A tyrosine on a loop, lying near a lysine-bearing helix, was the landmark of this site on the DUF1064 domain-containing protein from Parasutterella. The binder was a nanobody. Every structure and binding effect described here was computed, and nothing was measured.

Target: MNKTETAFAAMLETRKRSGEIVDYWFEAVSFKIADNQCRYTPDFLVLLNDMSLVVFEVKGSFRIIADDAKVKCKVFSSKYPLQLYIVAPRPKKVGAGWECLSYTDEQPPINLN

Starting nanobody: QVQLQESGGGLVQAGGSLRLSCAASERSIDDYNVGWFRQAPGREREFLAQISVFGSPTYYAESVKDRTTISRDNAKNTVYLEMNNLNADDTGIYFCAARDIFSPRGEDRFAYWGQGTQVTVSS

Backbone model:
């Protein structure tokens, strides 16, 4: 777990303790996205209070995302019924918290501030 | 960079319908979330509709949702806006715009814009 993932996990732990989420896991599940052992492991799986699951992919910056990571996220999002959110820390001068993207432009179901 | 060109504007009778096309070039449209906007003279640009890269979900401005449909045809590299029951308030320049979800945000949700097509509704 790198520094950025550790920071996101700390935020998720706070949300778990407050009851905003039920639980979370780091790199707990790997999904087949194509033949020939092509797999995608999201950084976090999160269980929400309505018993649904969402996944988070944590990046240091949206400007530095490898092309194969982008492809894996897109293929995952098209094949599986789990909403994927891609998050990165807000720039220091903007404030604390996380920026968030999704292919469907849906807001994430947890407070990222 | 994806380039967008709107077509299908012109003069339309009140109560009539329009079907606008947003043709993409240089890149495939199926990598982008696409929106439609319009701007009447002296007014701010107004969001109308958006369609995700996967074709669903779609989003509509409340003021037009009952008479508007956005769709995509990836084989033709084109996104469409259909709007029925037009009135004079629908007169303006209609723009399509594309967003790559990995584009830097903090500025604009849509980075790539067409030149616009004029729609004029006569009574």
């Amino acid at each position: 777990m790198n520094k950025t993932e550790t920071a996101f996990a700390a935020m998720l732990e706070t949300r778990k303790r407050s009851g905003e989420i039920v639980d979370y896991w780091f790199e707990a599940v790997s999904f087949k996205i194509a033949d020939n052992q092509c797999r995608y492991t999201p950084d976090f799986l999160v269980l929400l209070n309505d018993m649904s699951l969402v996944v988070f992919e944590v990046k240091g910056s949206f400007r530095i995302i490898a092309d194969d990571a982008k492809v894996k996220c897109k293929v995952f999002s098209s094949k599986y019924p789990l909403q994927l959110y891609i998050v990165a820390p807000r720039p220091k001068k903007v404030g604390a918290g996380w920026e968030c993207l999704s292919y469907t432009d849906e807001q994430p179901p947890i407070n990222l501030n | 960079q994806v380039q967008l060109q709107e077509s299908g504007g012109g003069l339309v009778q009140a109560g009539g319908s329009l079907r606008l096309s947003c043709a993409a070039s240089e890149r495939s449209i199926d990598d982008y979330n696409v929106g439609w906007f319009r701007q009447a003279p002296g007014r701010e640009r107004e969001f109308l509709a958006q369609i995700s890269v996967f074709g669903s979900p779609t989003y509509y401005a409340e003021s037009v949702k009952d008479r508007t449909t956005i769709s995509r045809d990836n084989a033709k590299n084109t996104v469409y806006l259909e709007m029925n029951n037009l009135n004079a308030d629908d007169t303006g320049i209609y723009f399509c715009a594309a967003r790559d979800i990995f584009s830097p945000r903090g500025e604009d949700r849509f980075a790539y814009w067409g030149q616009g097509t004029q729609v004029t509704v006569s009574s």

Numbering runs sequentially along each chain, with no antibody scheme. Changed positions always belong to the binder, and the residues they touch belong to the target. Each design was built on the current lead, initially the starting nanobody.

Design 1 changed I to L at position 101 and R to E at 105, both in CDR3. The isoleucine had rested against target S102 and Y103, while the arginine grazed E99 and L101. The pair likely made a much looser binder than the current lead. No reliable pose emerged, and a new negative charge near target E99 may have contributed.

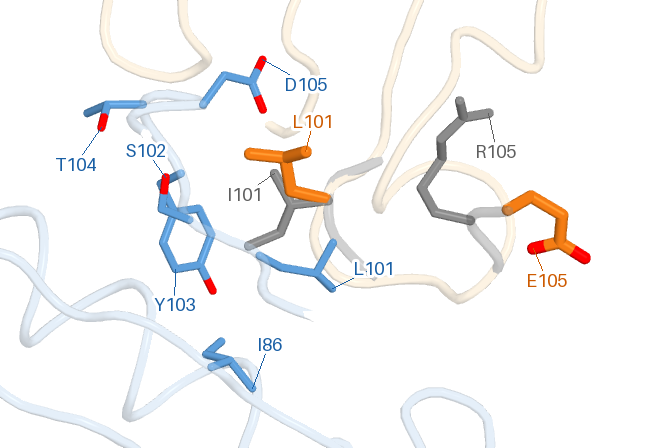
I to L at 101 and R to E at 105, overlaid on the earlier pose near target L101, S102 and Y103, with old side chains gray, new ones orange and target residues blue. Dashes in these pictures mark polar contacts in a single prediction; the text goes by what most predictions agree on, which may be fewer bonds.

Design 2 changed V to G at position 53 in CDR2 and I to P at 101. Both old residues had touched target Y103. The predicted effect on binding was strongly negative, with no dependable pose. Glycine adds flexibility and proline restricts the backbone, so either could have distorted its loop.

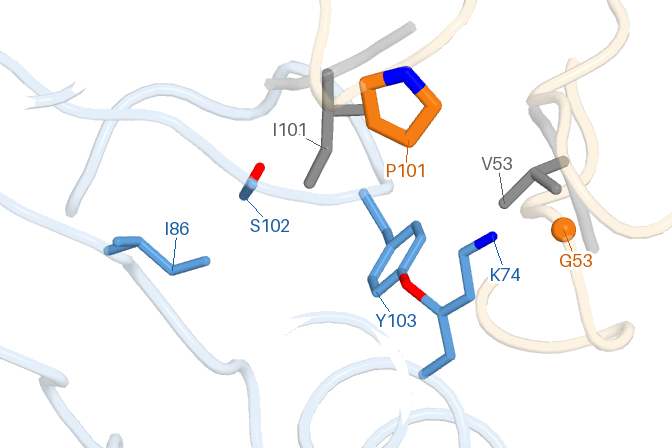
V to G at 53 and I to P at 101, beside target K74, S102 and Y103.

Design 3 changed S to P at position 28 in CDR1, F to L at 54 and E to P at 107. Only the phenylalanine had steady contacts, with target K74, S77, S78 and Y103. Carrying these, the binder was about unchanged in predicted binding, and the lead stayed. Leucine kept those partners and proline 107 reached target L101, suggesting that position 54 did not need a ring.

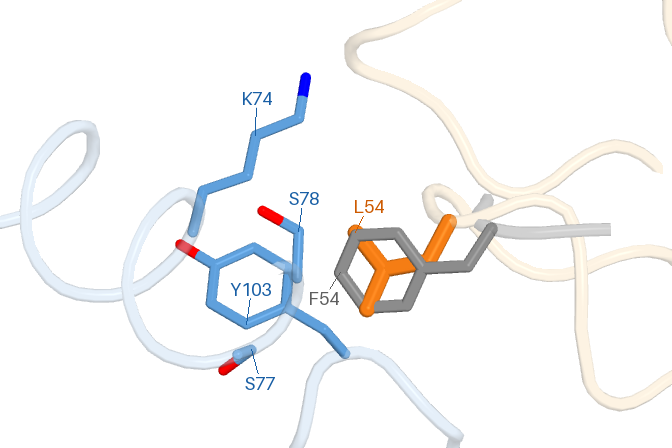
F to L at 54, among target K74, S77, S78 and Y103.

Design 4 changed P to R at position 57, F to T at 102 and R to K at 105. The proline had touched target T104, the phenylalanine I65, K70, I86 and Y103, and the arginine had brushed E99 and L101. These changes likely loosened binding greatly. The complex could not be modelled confidently, plausibly because threonine was too small to replace the ring.

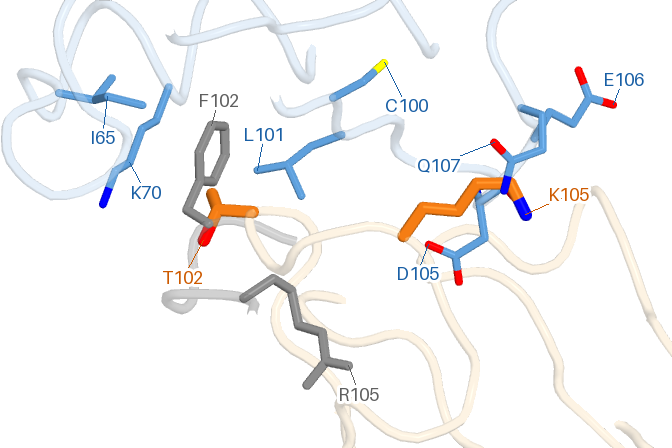
F to T at 102 and R to K at 105, overlaid on the earlier pose near target I65, K70 and L101.

Design 5 changed V to I at position 53, which had touched target Y103, and F to M at 54, which had spanned K74, S77, S78 and Y103. The computed effect was negative, and the pose was uncertain. Both changes stayed hydrophobic, so shape may have mattered.

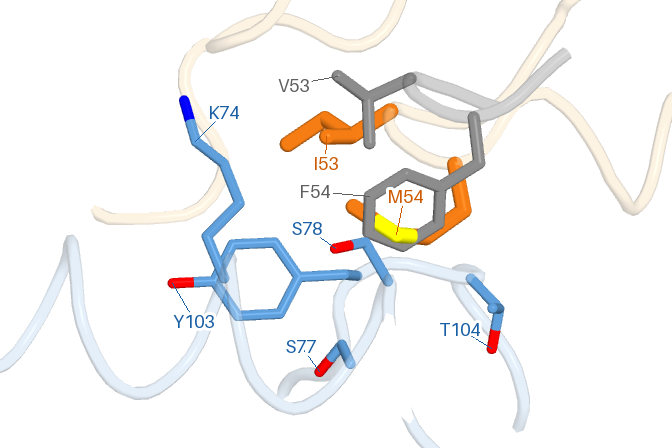
V to I at 53 and F to M at 54, near target K74, S77, S78 and Y103.

Design 6 changed S to A at position 52 and V to G at 53. The serine had skimmed target Y103 and T104, and the valine had leaned on Y103. The binder was badly impaired in predicted binding, without a trustworthy pose. Sharing glycine 53 with design 2 made that change a suspect.

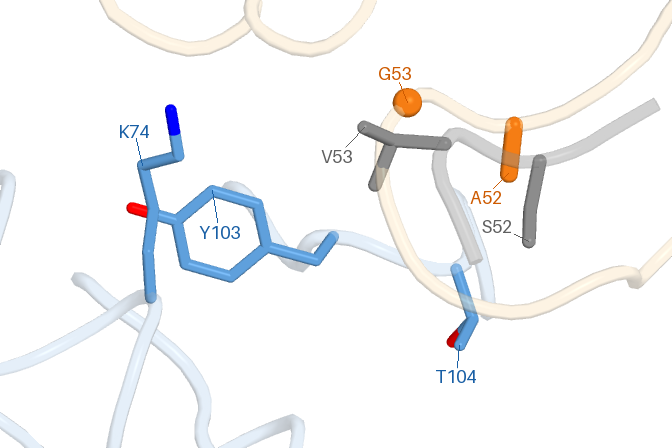
S to A at 52 and V to G at 53, beside target Y103 and T104.

Design 7 changed F to I at position 54 and F to Y at 102. The first ring had touched target K74, S77, S78 and Y103, the second I65, K70, I86 and Y103. The pair likely made a tighter binder, which became the current lead. Isoleucine kept K74, S77 and Y103. Tyrosine traded I86 for L101 and hydrogen-bonded to Y103, while binder D31 gained a salt bridge to target K70 and binder N33 lost its hydrogen bonds. A ring with a polar tip may have suited this partly polar patch, though neither change was tested alone.

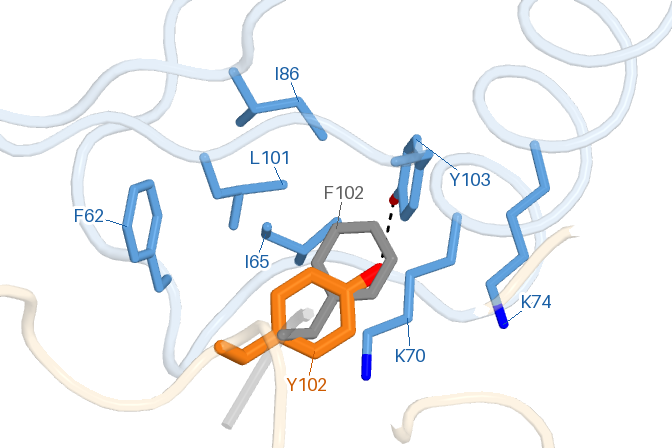
F to Y at 102, among target I65, K70, L101 and Y103.

Design 8 changed N to H at position 33, S to Y at 56 and P to A at 57. The asparagine had been just within reach of target D105, the serine had grazed Y103 and T104, and the proline had touched T104. The predicted effect was positive, and all three were carried forward. Histidine lay against Y103 and D105 and hydrogen-bonded to the S102 backbone. Tyrosine bonded to the S77 backbone and joined alanine against T104. Binder residues 52 to 54 also gained hydrogen bonds to the backbone of target Y103 and T104. This closer fit probably outweighed the loss of binder D30's bond to target K74 and D31's bridge to K70.

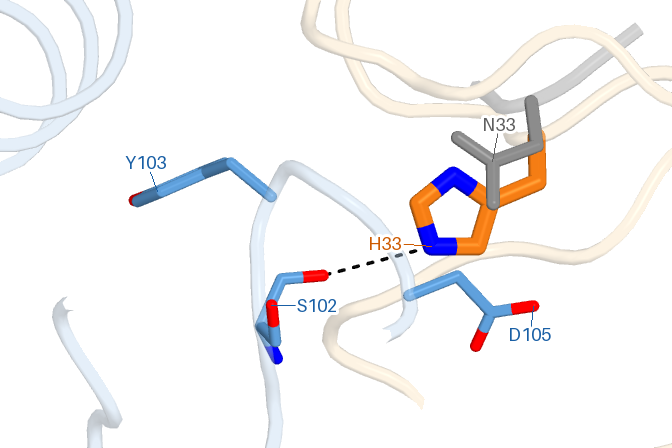
N to H at 33, beside target S102, Y103 and D105.

Design 9 changed I to T at position 54, A to Y at 57 and Y to D at 59. The isoleucine had touched target K74, S77, S78, Y103 and T104, the alanine had touched T104, and the tyrosine had bonded to the T104 backbone. The binder was severely impaired in predicted binding, and its placement was unreliable. Lost hydrophobic contact, crowding or aspartate's short reach could each have been responsible.

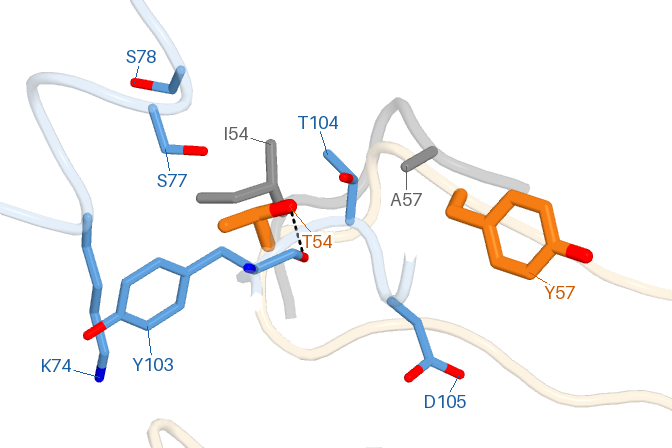
I to T at 54 and A to Y at 57, near target K74, S77, Y103 and T104.

Design 10 changed I to L at position 54, between the target's helix and loop, and S to T at 103, which had no steady partner. This likely made a far looser binder. Leucine retained only S77 and Y103, and backbone pairing with target Y103 disappeared. Leucine had been tolerated in design 3, so the newer CDR2 fit may have been more sensitive to branching.

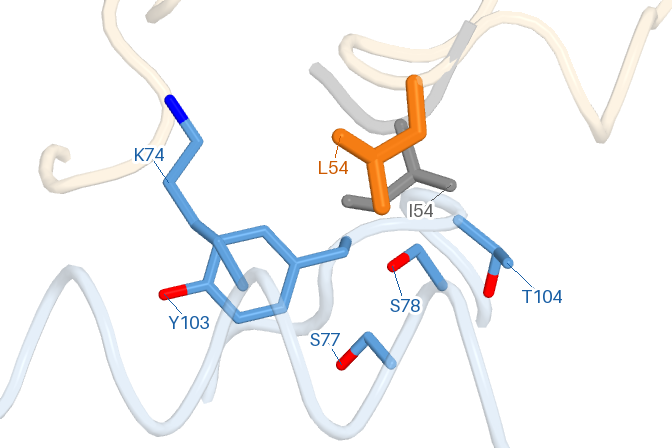
I to L at 54, among target K74, S77, S78, Y103 and T104.

Design 11 changed that same bridging I to R at position 54, and G to T at 106, which had no lasting contact. The computed effect was strongly negative. Arginine kept target Y103 and T104 but left the helix, perhaps repelled by K74, and binder Y56 lost its bond to target S77.

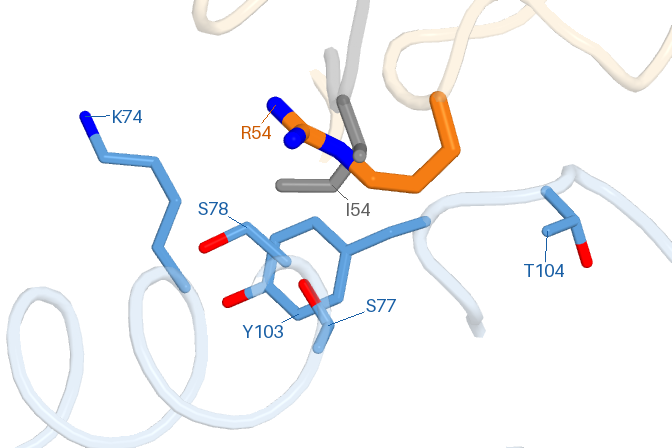
I to R at 54, near target K74, S77, Y103 and T104.

Design 12 changed I to Q at position 54, S to F at 103 and R to T at 105. The isoleucine had joined helix to loop, the serine had no regular partner, and the arginine had touched target P91. Predicted binding was heavily impaired, with no credible pose. A polar amide was plausibly a poor substitute at 54.

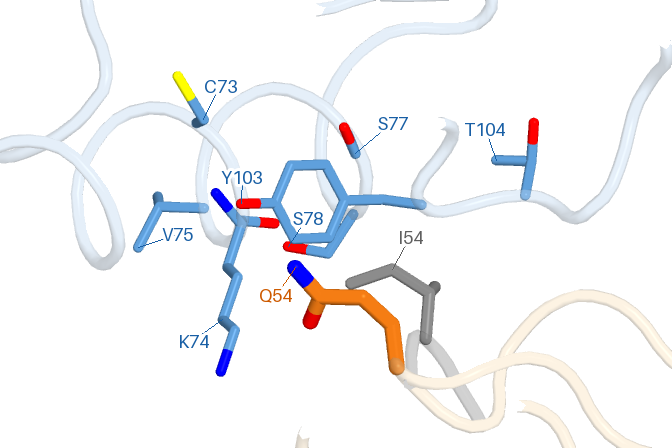
I to Q at 54, near target K74, S77, S78 and Y103.

Design 13 changed I to Y at position 101, which had touched target Y103, and Y to L at 102, which had contacted I65, K70 and L101 and bonded to Y103. The pair likely loosened binding sharply. The new tyrosine bonded to Y103, but leucine reached only L101. Moving the ring along by one position apparently left its patch uncovered.

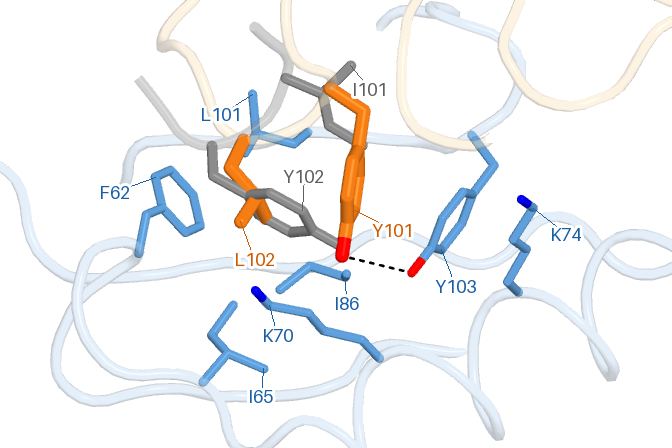
I to Y at 101 and Y to L at 102, near target I65, K70, L101 and Y103.

Design 14 changed Y to F at position 56, Y to E at 102 and S to T at 103. The first tyrosine had held target T104 and the S77 backbone, the second had covered I65, K70, L101 and Y103, and the serine had been free. The predicted effect was very negative. Phenylalanine lacked the hydroxyl that bonded to S77. Glutamate formed a salt bridge with K70 but lost the other partners, probably a poor trade.

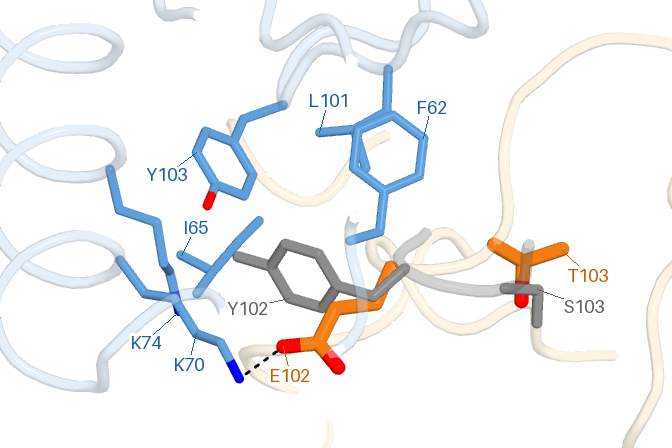
Y to E at 102 and S to T at 103, near target I65, K70 and Y103.

Design 15 changed V to A at position 53, I to V at 54 and Y to R at 102. The first two had both touched target K74 and Y103, and the tyrosine had covered I65, K70, L101 and Y103. The binder was greatly impaired in modelled binding. Both shortened residues kept their backbone bonds but lost K74, and arginine sat near the like-charged K70. Reduced packing and repulsion were both plausible causes.

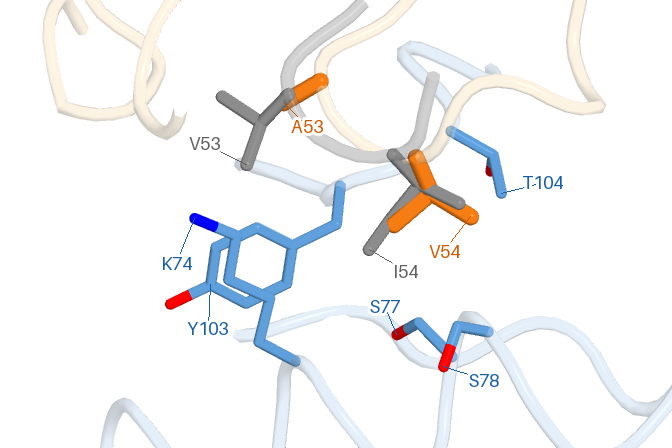
V to A at 53 and I to V at 54, beside target K74, S77 and Y103.

Design 16 changed P to Y at position 104, which had grazed target E99, and G to Y at 106, which had no steady contact. The binder was likely neither tighter nor looser, so the lead stayed. Tyrosine 104 met target F62, P91 and E99 and bonded to the F62 backbone, while tyrosine 106 met V94. The contacts did not explain why this brought no gain.

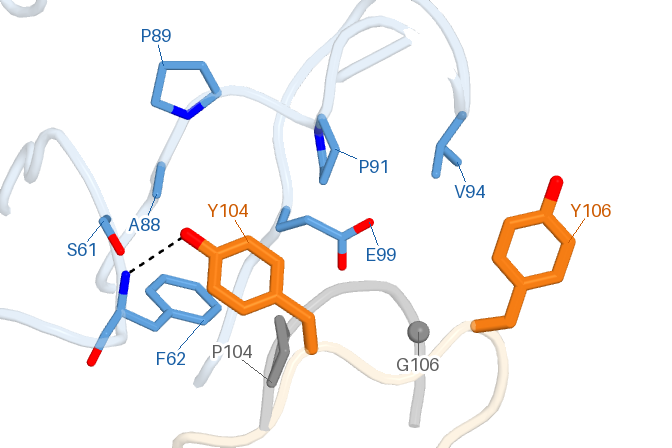
P to Y at 104 and G to Y at 106, near target F62, P91, V94 and E99.

Design 17 changed V to G at position 53, I to P at 101 and Y to F at 102. All three had touched target Y103, the tyrosine also through a hydrogen bond. The predicted effect was strongly negative, and no convincing pose formed. The first two changes had fared as poorly in design 2, so the missing hydroxyl could not be singled out.

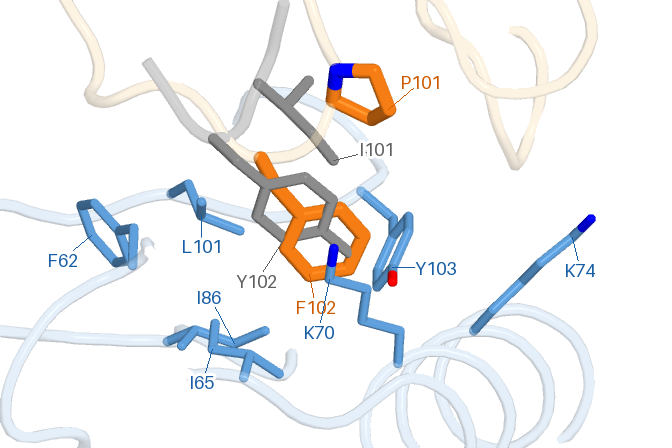
I to P at 101 and Y to F at 102, near target I65, K70 and Y103.

Design 18 changed S to A at position 52, which had bonded to the target T104 backbone, and I to A at 101, which had touched Y103. The binder was improved in predicted binding and became the lead. Alanine 52 still touched T104, alanine 101 only brushed target L101, and binder H33 lost its bond to target S102. These contacts did not explain the gain, although the result pointed further toward glycine 53 as the trouble in design 6.

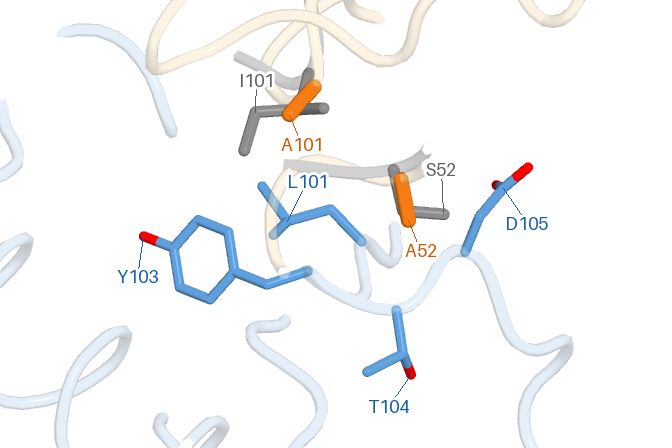
S to A at 52 and I to A at 101, near target L101, Y103 and T104.

Design 18 was the best overall, combining the changes from designs 7, 8 and 18. It had a confidently modelled interface and was predicted to bind far better than the start.

Final nanobody: QVQLQESGGGLVQAGGSLRLSCAASERSIDDYHVGWFRQAPGREREFLAQIAVIGYATYYAESVKDRTTISRDNAKNTVYLEMNNLNADDTGIYFCAARDAYSPRGEDRFAYWGQGTQVTVSS

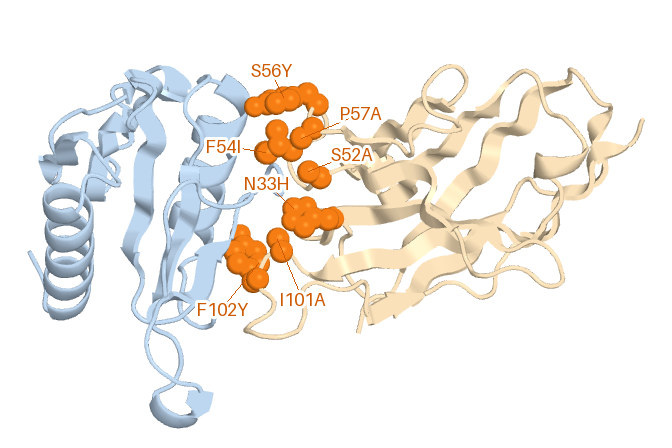
The whole final complex, with the target pale blue, the binder pale orange and side chains that differ from the start as orange spheres.

Changes always came in groups, so preferences at single positions remain inferences. The predictions favored a binder that surrounded target Y103. That meant branched hydrophobic residues, V53 and I54, reaching target K74 while their backbone paired with Y103, and a tyrosine at binder position 102 covering target I65, K70, L101 and Y103. They also favored hydroxyl-bearing rings at binder 56 and 59 for the backbone of target S77 and T104, histidine at 33, and small alanines at 52, 57 and 101. Binder Q50 and R99 supplied polar and positive partners for target D105, and binder D31 a negative one for target K74.

The predictions argued against shrinking binder position 53, putting polar or charged residues at 54, removing the ring at 102, or placing proline at 101. Extra aromatic bulk at binder 104 and 106 offered no predicted benefit.